Target, a bacterial PD-(D/E)XK endonuclease-like domain-containing protein: MMDFNSTESFSGRISALVDIGLRKVRDEQSPRTYLGASRLGVACERALQFEYAQAPVDPGRETQGRILRIFERGHVMEDCMLNWLEKAGFTVLTRNEVGEQFGFSAVDERLQGHVDGVIVSGPEGFVYPALWEHKCLGAKSWRDLEKHRLAKSKPVYAAQVAIYQAYLGLHEAPALFTALNADTMDIYAELVPYNGELAQRMSDRAVKIILATDAGELLPRSFLDEEHWECRMCAWRNRCWTSGEATG

Starting design, a 91-residue minibinder: SFDFLKSEVKENLGDNKEIMKVFNKYIDLAQRLLEGDEPVTKEDLKELRRIFKKLAKLVKKEGASDVLNLLEFKYSRVSNALEIKYEKNQQ

Structure prediction before any mutation:
């Protein structure tokens, strides 16, 4: 509790040191050169374009250290969920013959998806092989998912599942989608049938974003004005709206 | 089935002897592994990846972007199916 003559708390000082270290590690990583398929369901295509192009974010919109820790939590909990599925009798393929995370590459390696796993066998009553995707959610988000199910509650994740099923040829069995409640450790599970129409839309969207960005062309704005709630939360809000381009 | 892929490669790149040679080798290996009764080995998976990477590079050099996209899509599905077959052989 003690903060000797500072407006900053001791906990705040520790967090700042952690954040500096985490950002240093992240900044030393090579920039990604591909569009991530997991994000294709996001409403604003121009935001995805900025993400793919690695456009500088607005000042003050850099990824906070807390968010980096949340990402790490998700990775750790995914490893836990894998272990629990295996203890339950599922066999899950997560890495290929050279030890790389399982996934796919498309559009001359400019679109990539990395899957949590492919369930190749397990208990009776399930159809194999099936895509497995996992998320770790805060309690409120988890309860919304439980109440409304994947397609309504988490359309971005539904889009991710669909395009992954298409590219990996896992469309003949429903995907197993699991979500862990970060507060309670409750497990949500849903069998997600293949949505071929959604998969096609996401593939077409990916190609459009990649080709436009590579050609130096900025896609139209997705919303009428910058006060739309998604624009208010967008890391590229100023960049998007100072360009003077009309909305699409 | 590889019929659509074969048709597209021949129509757009059929005059390129090196591409056709590598493509036919890729298809022959992929079909043998998918359809054969013999276990898929780790070496088979590595060889298929190697041949595919060579093929993709040649097709990219020719600027045949639509064919390259089709090759990548089909390879993703073939590779996944063979990885699953390999894993089942190990159970």
């Amino acid at each position: 509790m003690m903060d000797f003559n500072s407006t900053e708390s001791f906990s705040g000082r520790i967090s700042a040191l952690v954040d500096i270290g985490l950002r240093k590690v992240r900044d030393e990583q090579s920039p990604r050169t591909y569009l991530g398929a997991s994000r294709l369901g996001v409403a604003c295509e121009r935001a995805l374009q900025f993400e793919y192009a690695q456009a500088p974010v607005d000042p003050g919109r850099e990824t906070q250290g807390r968010i980096l820790r949340i990402f790490e939590r998700g990775h750790v909990m995914e490893d836990c969920m894998l272990n629990w599925l295996e203890k339950a009798g599922f066999t899950v393929l997560t890495r290929n013959e050279v030890g790389e995370q399982f996934g796919f590459s498309a559009v001359d390696e400019r679109l990539q998806g990395h899957v949590d796993g492919v369930i190749v066998s397990g208990p009776e009553g399930f159809v194999y092989p099936a895509l497995w995707e996992h998320k770790c959610l805060g309690a409120k988000s988890w309860r919304d998912l439980e109440k409304h199910r994947l397609a309504k509650s988490k359309p971005v994740y539904a889009a991710q599942v669909a395009i992954y099923q298409a590219y990996l040829g896992l469309h003949e069995a429903p995907a197993l989608f699991t979500a862990l409640n970060a507060d309670t450790m409750d497990i949500y599970a849903e069998l997600v049938p293949y949505n071929g129409e959604l998969a096609q839309r996401m593939s077409d969207r990916a190609v459009k974003i990649i080709l436009a960005t590579d050609a130096g062309e900025l896609l139209p704005r997705s919303f009428l004005d910058e006060e739309h709630w998604e624009c208010r939360m967008c890391a590229w809000r100023n960049r998007c709206w100072t360009s003077g381009e009309a909305t699409g | 089935s590889f019929d659509f892929l074969k048709s597209e490669v021949k129509e757009n790149l059929g005059d390129n002897k090196e591409i056709m040679k590598v493509f036919n080798k890729y298809i022959d290996l992929a079909q043998r592994l998918l359809e054969g009764d013999e276990p898929v080995t780790k070496e088979d998976l590595k060889e298929l990846r190697r041949i595919f990477k060579k093929l993709a590079k040649l097709v990219k050099k020719e600027g045949a972007s639509d064919v390259l996209n089709l090759l990548e899509f089909k390879y993703s599905r073939v590779s996944n199916a063979l990885e699953i077959k390999y894993e089942k052989n190990q159970q």

The site combines a largely nonpolar patch on the target (Phe102, Val118, Val120, Pro129, Tyr167, Leu168) with acidic loop residues (Glu97, Asp108, Glu109). The binder's helix 4 lies along the patch, while helix 3 forms salt bridges to the acids. All structures and binding changes here are computed predictions, and none has been confirmed by measurement.

Each step edits the binder and is compared with the working design, the best one so far.

## Step 1: Arg49

Can I make p.Arg49Lys without worrying about losing binding? No, predicted binding drops sharply.

Binder Arg49, in helix 3, forms a salt bridge with target Glu97. Lysine keeps the charge, yet the variant cannot be placed reliably on the target. Arginine's longer reach and broader hydrogen-bonding tip may be needed. The edit is discarded.

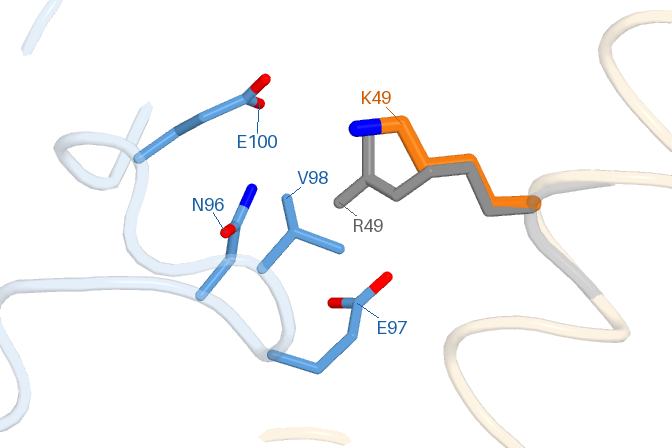
The p.Arg49Lys variant laid onto the earlier pose near target Asn96, Glu97, Val98 and Glu100, with the old side chain gray, the new one orange and target residues blue. The close-ups each come from a single predicted structure, whose polar contacts are dashed; some don't hold up in repeat predictions, and the text doesn't count them.

## Step 2: Leu45

Might p.Leu45Arg be expected to bind the target more poorly? Yes, much poorer binding is expected.

Binder Leu45, also in helix 3, rests against target Glu97. Arginine keeps that contact and adds a salt bridge, so the contacts do not explain the loss. One possibility is that another positive charge sits badly between the binder's Lys42 and Arg49. Leucine stays.

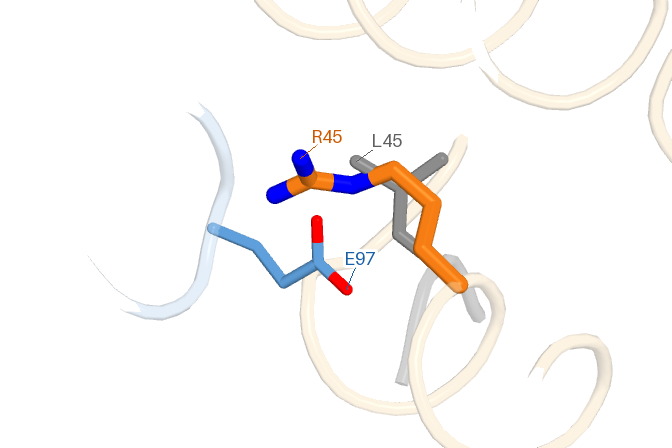
Close-up of p.Leu45Arg with target Glu97.

## Step 3: Ser76

What verdict describes the predicted binding consequence of p.Ser76Asn? Improvement.

Binder Ser76, in helix 4, only grazes target Phe104, Ser105, Tyr167 and Leu168. Asparagine settles against Phe104 and hydrogen-bonds to the backbone of Ser105. The larger side chain probably fills a gap that serine leaves open. This variant becomes the working design.

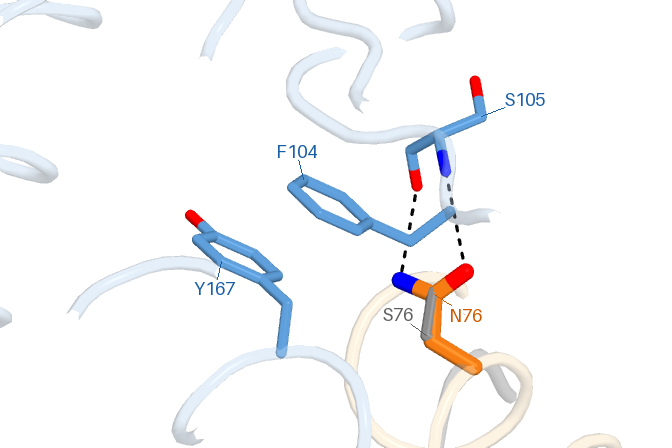
Close-up of p.Ser76Asn with target Phe104, Ser105 and Tyr167.

## Step 4: Arg77

How does p.Arg77Tyr change binding? It severely erodes predicted binding.

From helix 4, binder Arg77 hydrogen-bonds to the backbone of target Ala166 and lies against Gly169. Tyrosine yields no dependable model of the complex. Arginine suits the exposed backbone oxygens at the end of a target helix, which a rigid, neutral ring probably cannot serve as well. Arginine stays.

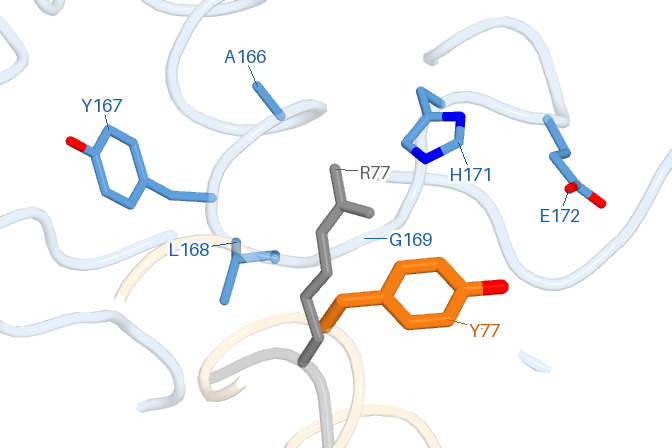
Close-up of p.Arg77Tyr with target Ala166, Tyr167, Leu168, Gly169, His171 and Glu172.

## Step 5: Glu83 and Ile84

With p.Glu83Val + p.Ile84Val, is binding tightened or loosened? Seemingly neither, according to the prediction.

In helix 4, binder Glu83 touches target Asn96 and Phe102 and hydrogen-bonds to the backbone of Glu97, close to that residue's own negative charge. Val83 gives up both the bond and the repulsion, touching Leu93 and Phe102. Shortening binder Ile84 keeps target Val120 and Pro129 but loses Val118, while binder Arg49 gains contact with target Val98. Gains and losses may cancel, and neither edit is kept.

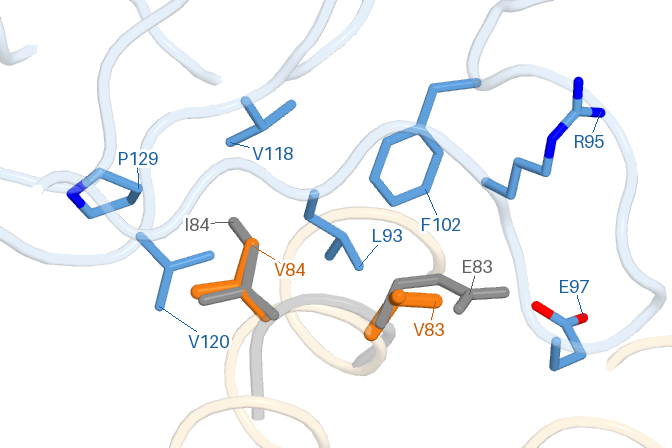
Close-up of p.Glu83Val + p.Ile84Val with target Leu93, Glu97, Phe102, Val118, Val120 and Pro129.

## Step 6: Phe73

Would you keep p.Phe73Asp or drop it? Drop it; predicted binding suffers badly.

Binder Phe73, in helix 4, leans on target Tyr167. With aspartate, the binder has no convincing position on the target. A short acid offers the tyrosine ring little surface, and its charge is probably unwelcome at this already acidic site.

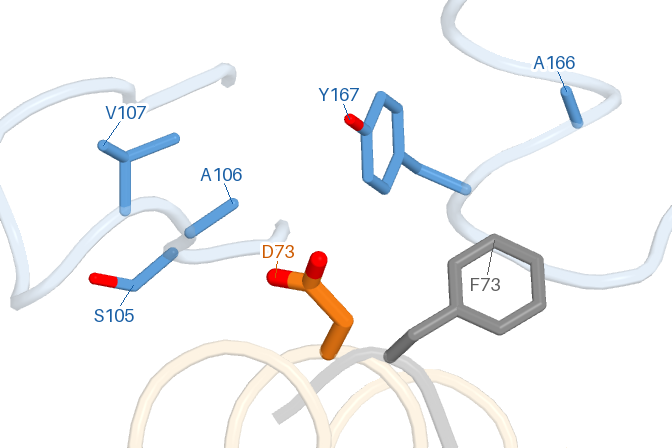
Close-up of p.Phe73Asp with target Ser105, Ala106, Val107, Ala166 and Tyr167.

## Step 7: Lys88

Can I introduce p.Lys88Asp without risking binding? No, binding is predicted to fall steeply.

Binder Lys88, near the end of helix 4, merely brushes target Val120, yet aspartate leaves the binding arrangement uncertain. So faint a contact does not account for this. Charge reversal, or aspartate's poor fit in helices, could be responsible. Lysine stays.

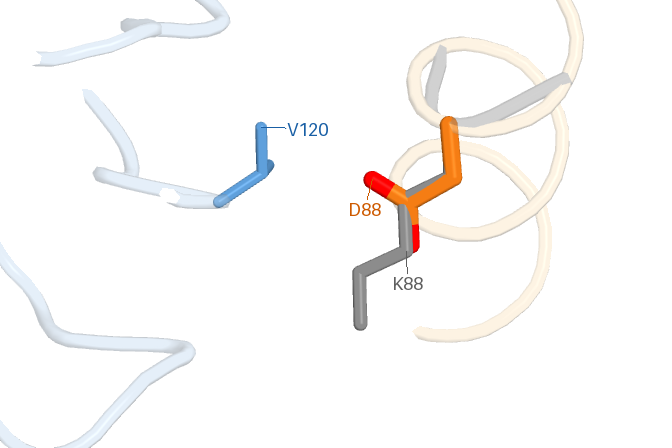
The p.Lys88Asp variant laid onto the earlier pose near target Val120.

## Step 8: Ser1 and Asn80

Might p.Ser1Asp + p.Asn80Leu be expected to bind more poorly? No; the prediction is that it binds better.

Binder position 1, at the start of the chain, has no lasting target contact with either residue. In helix 4, Asn80 touches target Phe102 and Leu168 and hydrogen-bonds to the latter's backbone. Leucine gives up that bond but nestles among Phe102, Val118, Leu168 and Leu170. Elsewhere, binder Ile84 loses target Val118, and binder Arg49 gains a salt bridge to target Glu100.

A nonpolar side chain in a nonpolar pocket is the likelier source of the gain, though neither edit is tested alone. Both enter the working design.

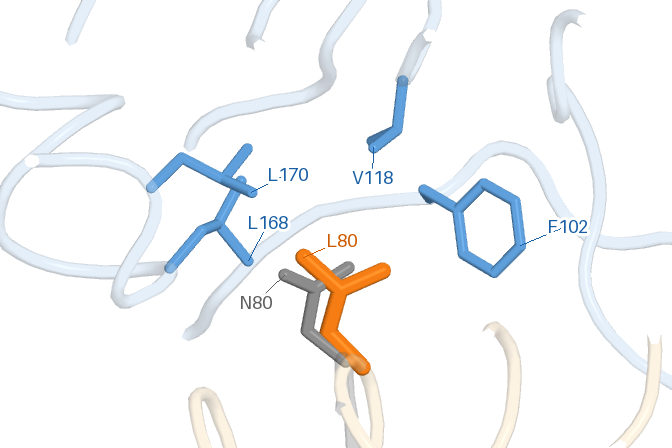
Close-up of p.Asn80Leu with target Phe102, Val118, Leu168 and Leu170.

## Step 9: Lys46

What is the predicted effect of p.Lys46Glu on binding? None.

Binder position 46, in helix 3, only skims target Glu97 and Val98 as either lysine or glutamate. The bridge from binder Arg49 to target Glu100 disappears at no evident cost. This position seems peripheral enough to accept a charge reversal, but the edit is not carried forward.

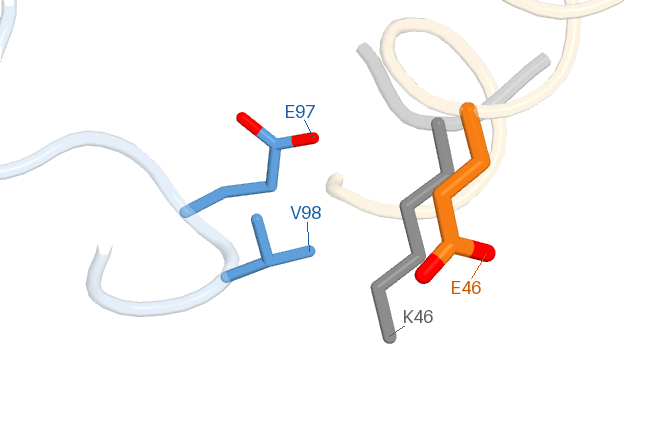
Close-up of p.Lys46Glu with target Glu97 and Val98.

## Step 10: Lys42

Briefly, how does p.Lys42Leu change binding? It leaves predicted binding about as is.

Binder Lys42, in helix 3, lies against target Glu97 without forming a salt bridge, and leucine does likewise. The contact apparently needs no positive charge. The working design is unchanged.

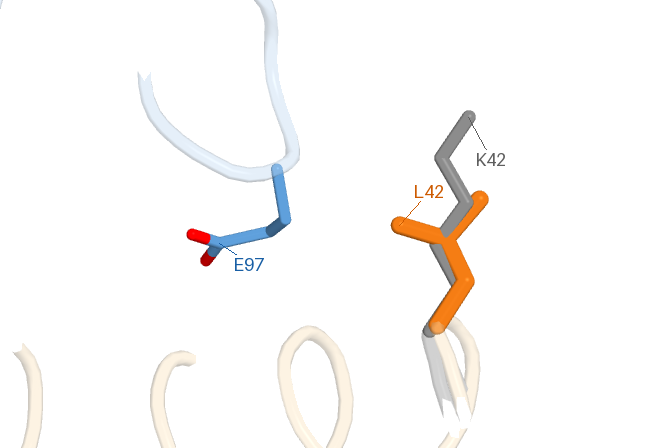
Close-up of p.Lys42Leu with target Glu97.

## Step 11: Phe73 and Arg77

Does p.Phe73Gln + p.Arg77Ala tighten or loosen binding? It loosens it greatly, by the look of the model.

Binder Gln73 still meets target Tyr167, as phenylalanine does. Binder Ala77, however, loses arginine's hydrogen bond to the Ala166 backbone and hardly reaches target Leu168 and Gly169. The bridge from binder Arg49 to target Glu100 also goes. Step 4 makes the loss of Arg77 a likely cause, although glutamine may contribute. Both edits are discarded.

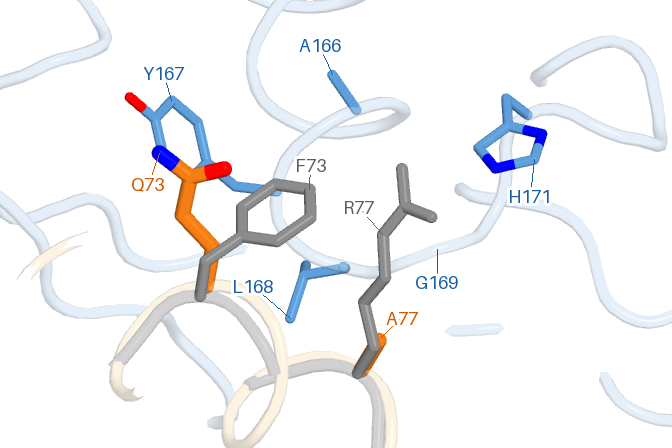
Close-up of p.Phe73Gln + p.Arg77Ala with target Ala166, Tyr167, Leu168, Gly169 and His171.

## Step 12: Glu87

Would you keep p.Glu87Trp or drop it? Keep it; predicted binding improves.

In the working design, Glu87 of helix 4 touches only target Leu93. Tryptophan spreads across Thr91, Leu93 and Val120, and its broad ring probably covers this largely nonpolar strand surface better than an acid can. The gain comes even though binder Arg49 loses its bridge to target Glu100. This is the new working design.

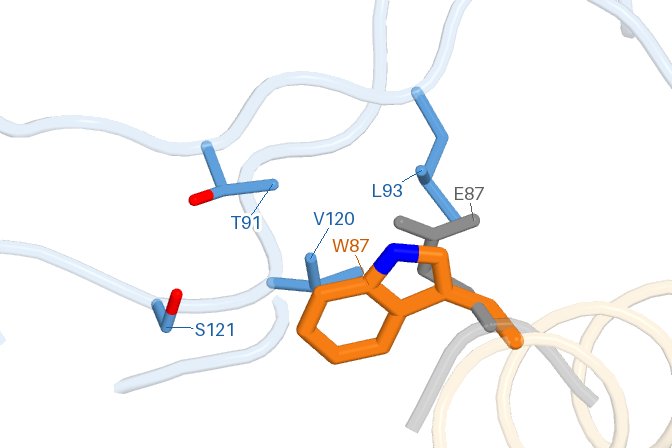
Close-up of p.Glu87Trp with target Thr91, Leu93, Val120 and Ser121.

## Step 13: Phe73 and Leu80

Can I make p.Phe73Met + p.Leu80His without worrying about binding? No, predicted binding drops.

Binder Met73 retains the contact with target Tyr167, and His80 meets the same target pocket residues as leucine. Binder Tyr86 gains contact with target Glu97, while binder Glu72 no longer rests against target Asp108. Polar histidine may suit the oily pocket less well, but its effect cannot be separated from methionine's. Neither edit is kept.

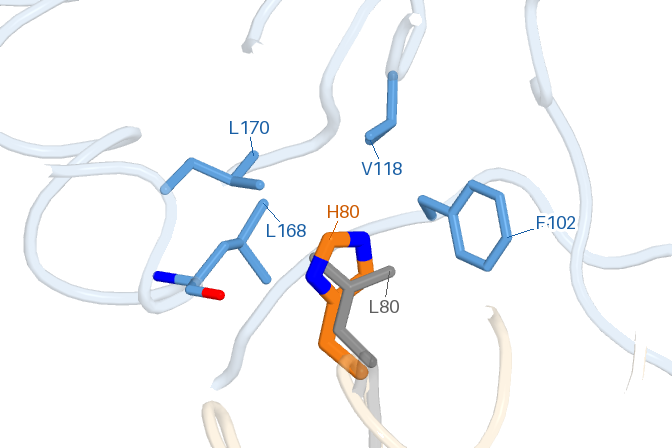
Close-up of p.Leu80His with target Phe102, Val118, Leu168 and Leu170.

## Step 14: Leu82

Might p.Leu82Ala be expected to bind more poorly? No; predicted binding is similar.

Binder position 82, in helix 4, does not engage the target before or after, which probably explains the tolerance. Elsewhere, binder Arg49 regains target Glu100, and binder Glu72 hydrogen-bonds to target Ser105 and escapes the nearby charge of Asp108. These shifts bring no net benefit, so leucine stays.

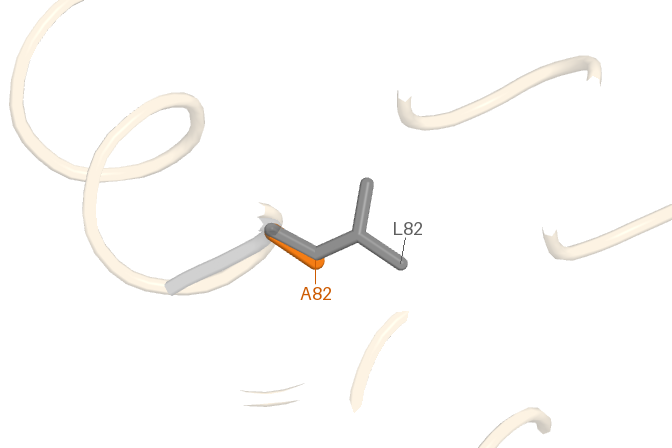
Close-up of p.Leu82Ala, with no target residue near enough to be drawn.

## Step 15: Phe73 and Glu83

Which verdict sums up the predicted binding change from p.Phe73Arg + p.Glu83Gln? None.

Binder Arg73 lies against target Tyr167 as phenylalanine does, adding hydrogen bonds to it and to Ser203. Binder Gln83 keeps glutamate's contacts with target Asn96 and Phe102 and hydrogen-bonds to Glu97 without repulsion. These apparent gains yield no advantage, though the two edits could offset each other. Position 73 seems able to do without a ring. The working design stands.

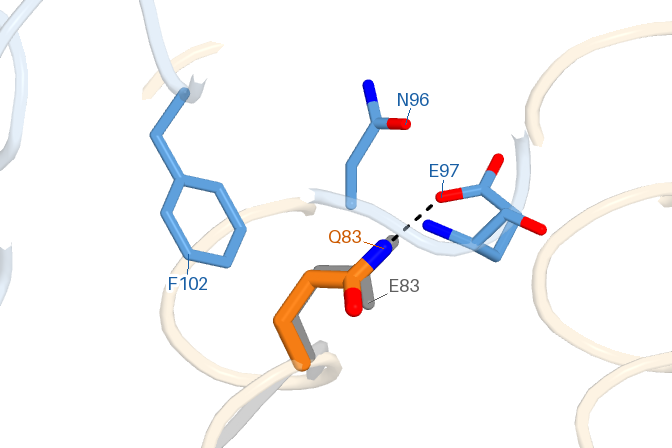
Close-up of p.Glu83Gln with target Asn96, Glu97 and Phe102.

## Step 16: Asn76

In short, what does p.Asn76Phe do to binding? Predicted binding stays much as it is.

Binder Phe76 loses asparagine's hydrogen bond to the Ser105 backbone but lies against both Phe104 and Ser105 of the target. Binder Glu72 again bonds to Ser105 and avoids the charge of Asp108. Together with step 3, this suggests that filling the space matters more than one particular hydrogen bond. Asparagine stays.

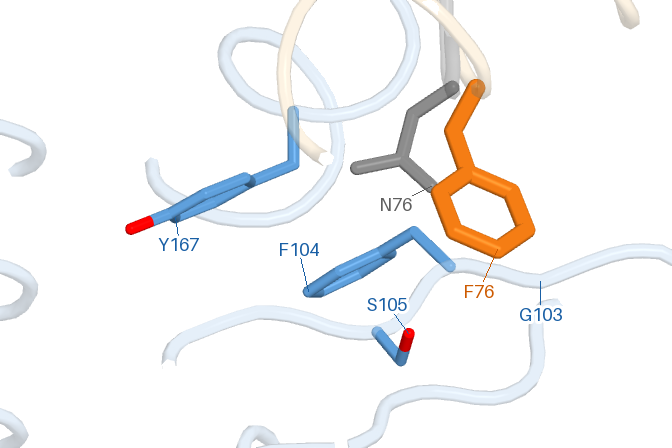
Close-up of p.Asn76Phe with target Gly103, Phe104, Ser105 and Tyr167.

## The final design and its site

The best design comes from step 12 and carries p.Ser1Asp + p.Ser76Asn + p.Asn80Leu + p.Glu87Trp. Its interface is modelled with confidence, and it is predicted to bind far better than the starting design.

Final sequence: DFDFLKSEVKENLGDNKEIMKVFNKYIDLAQRLLEGDEPVTKEDLKELRRIFKKLAKLVKKEGASDVLNLLEFKYNRVSLALEIKYWKNQQ

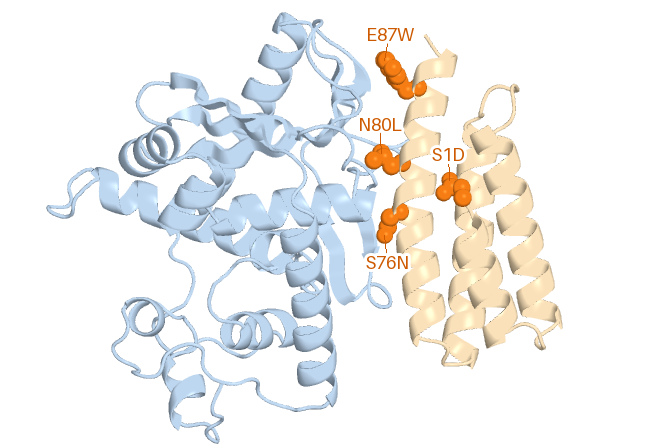
The whole final complex, with the target pale blue, the binder pale orange and side chains that differ from the start as orange spheres.

The predictions favor a binder whose helix 4 covers the target's nonpolar patch: leucine at 80 in the pocket of Phe102, Val118, Leu168 and Leu170, tryptophan at 87 over Thr91, Leu93 and Val120, and asparagine or phenylalanine at 76 against Phe104. They also favor arginine at 49 for target Glu97, arginine at 77 for the Ala166 backbone, and a sizeable side chain at 73 against Tyr167. Binder Lys60, Leu68 and Glu72 meet the target's Asp108 loop, but their importance is untested.

Binder positions 42, 46 and 82 tolerate the edits tried, as do 83 and 84 in combination. The predictions argue against replacing either arginine, even with lysine at 49, and against arginine at 45, aspartate at 73 or 88, and methionine at 73 paired with histidine at 80. At this site, they reward filling nonpolar surface more consistently than adding salt bridges or hydrogen bonds.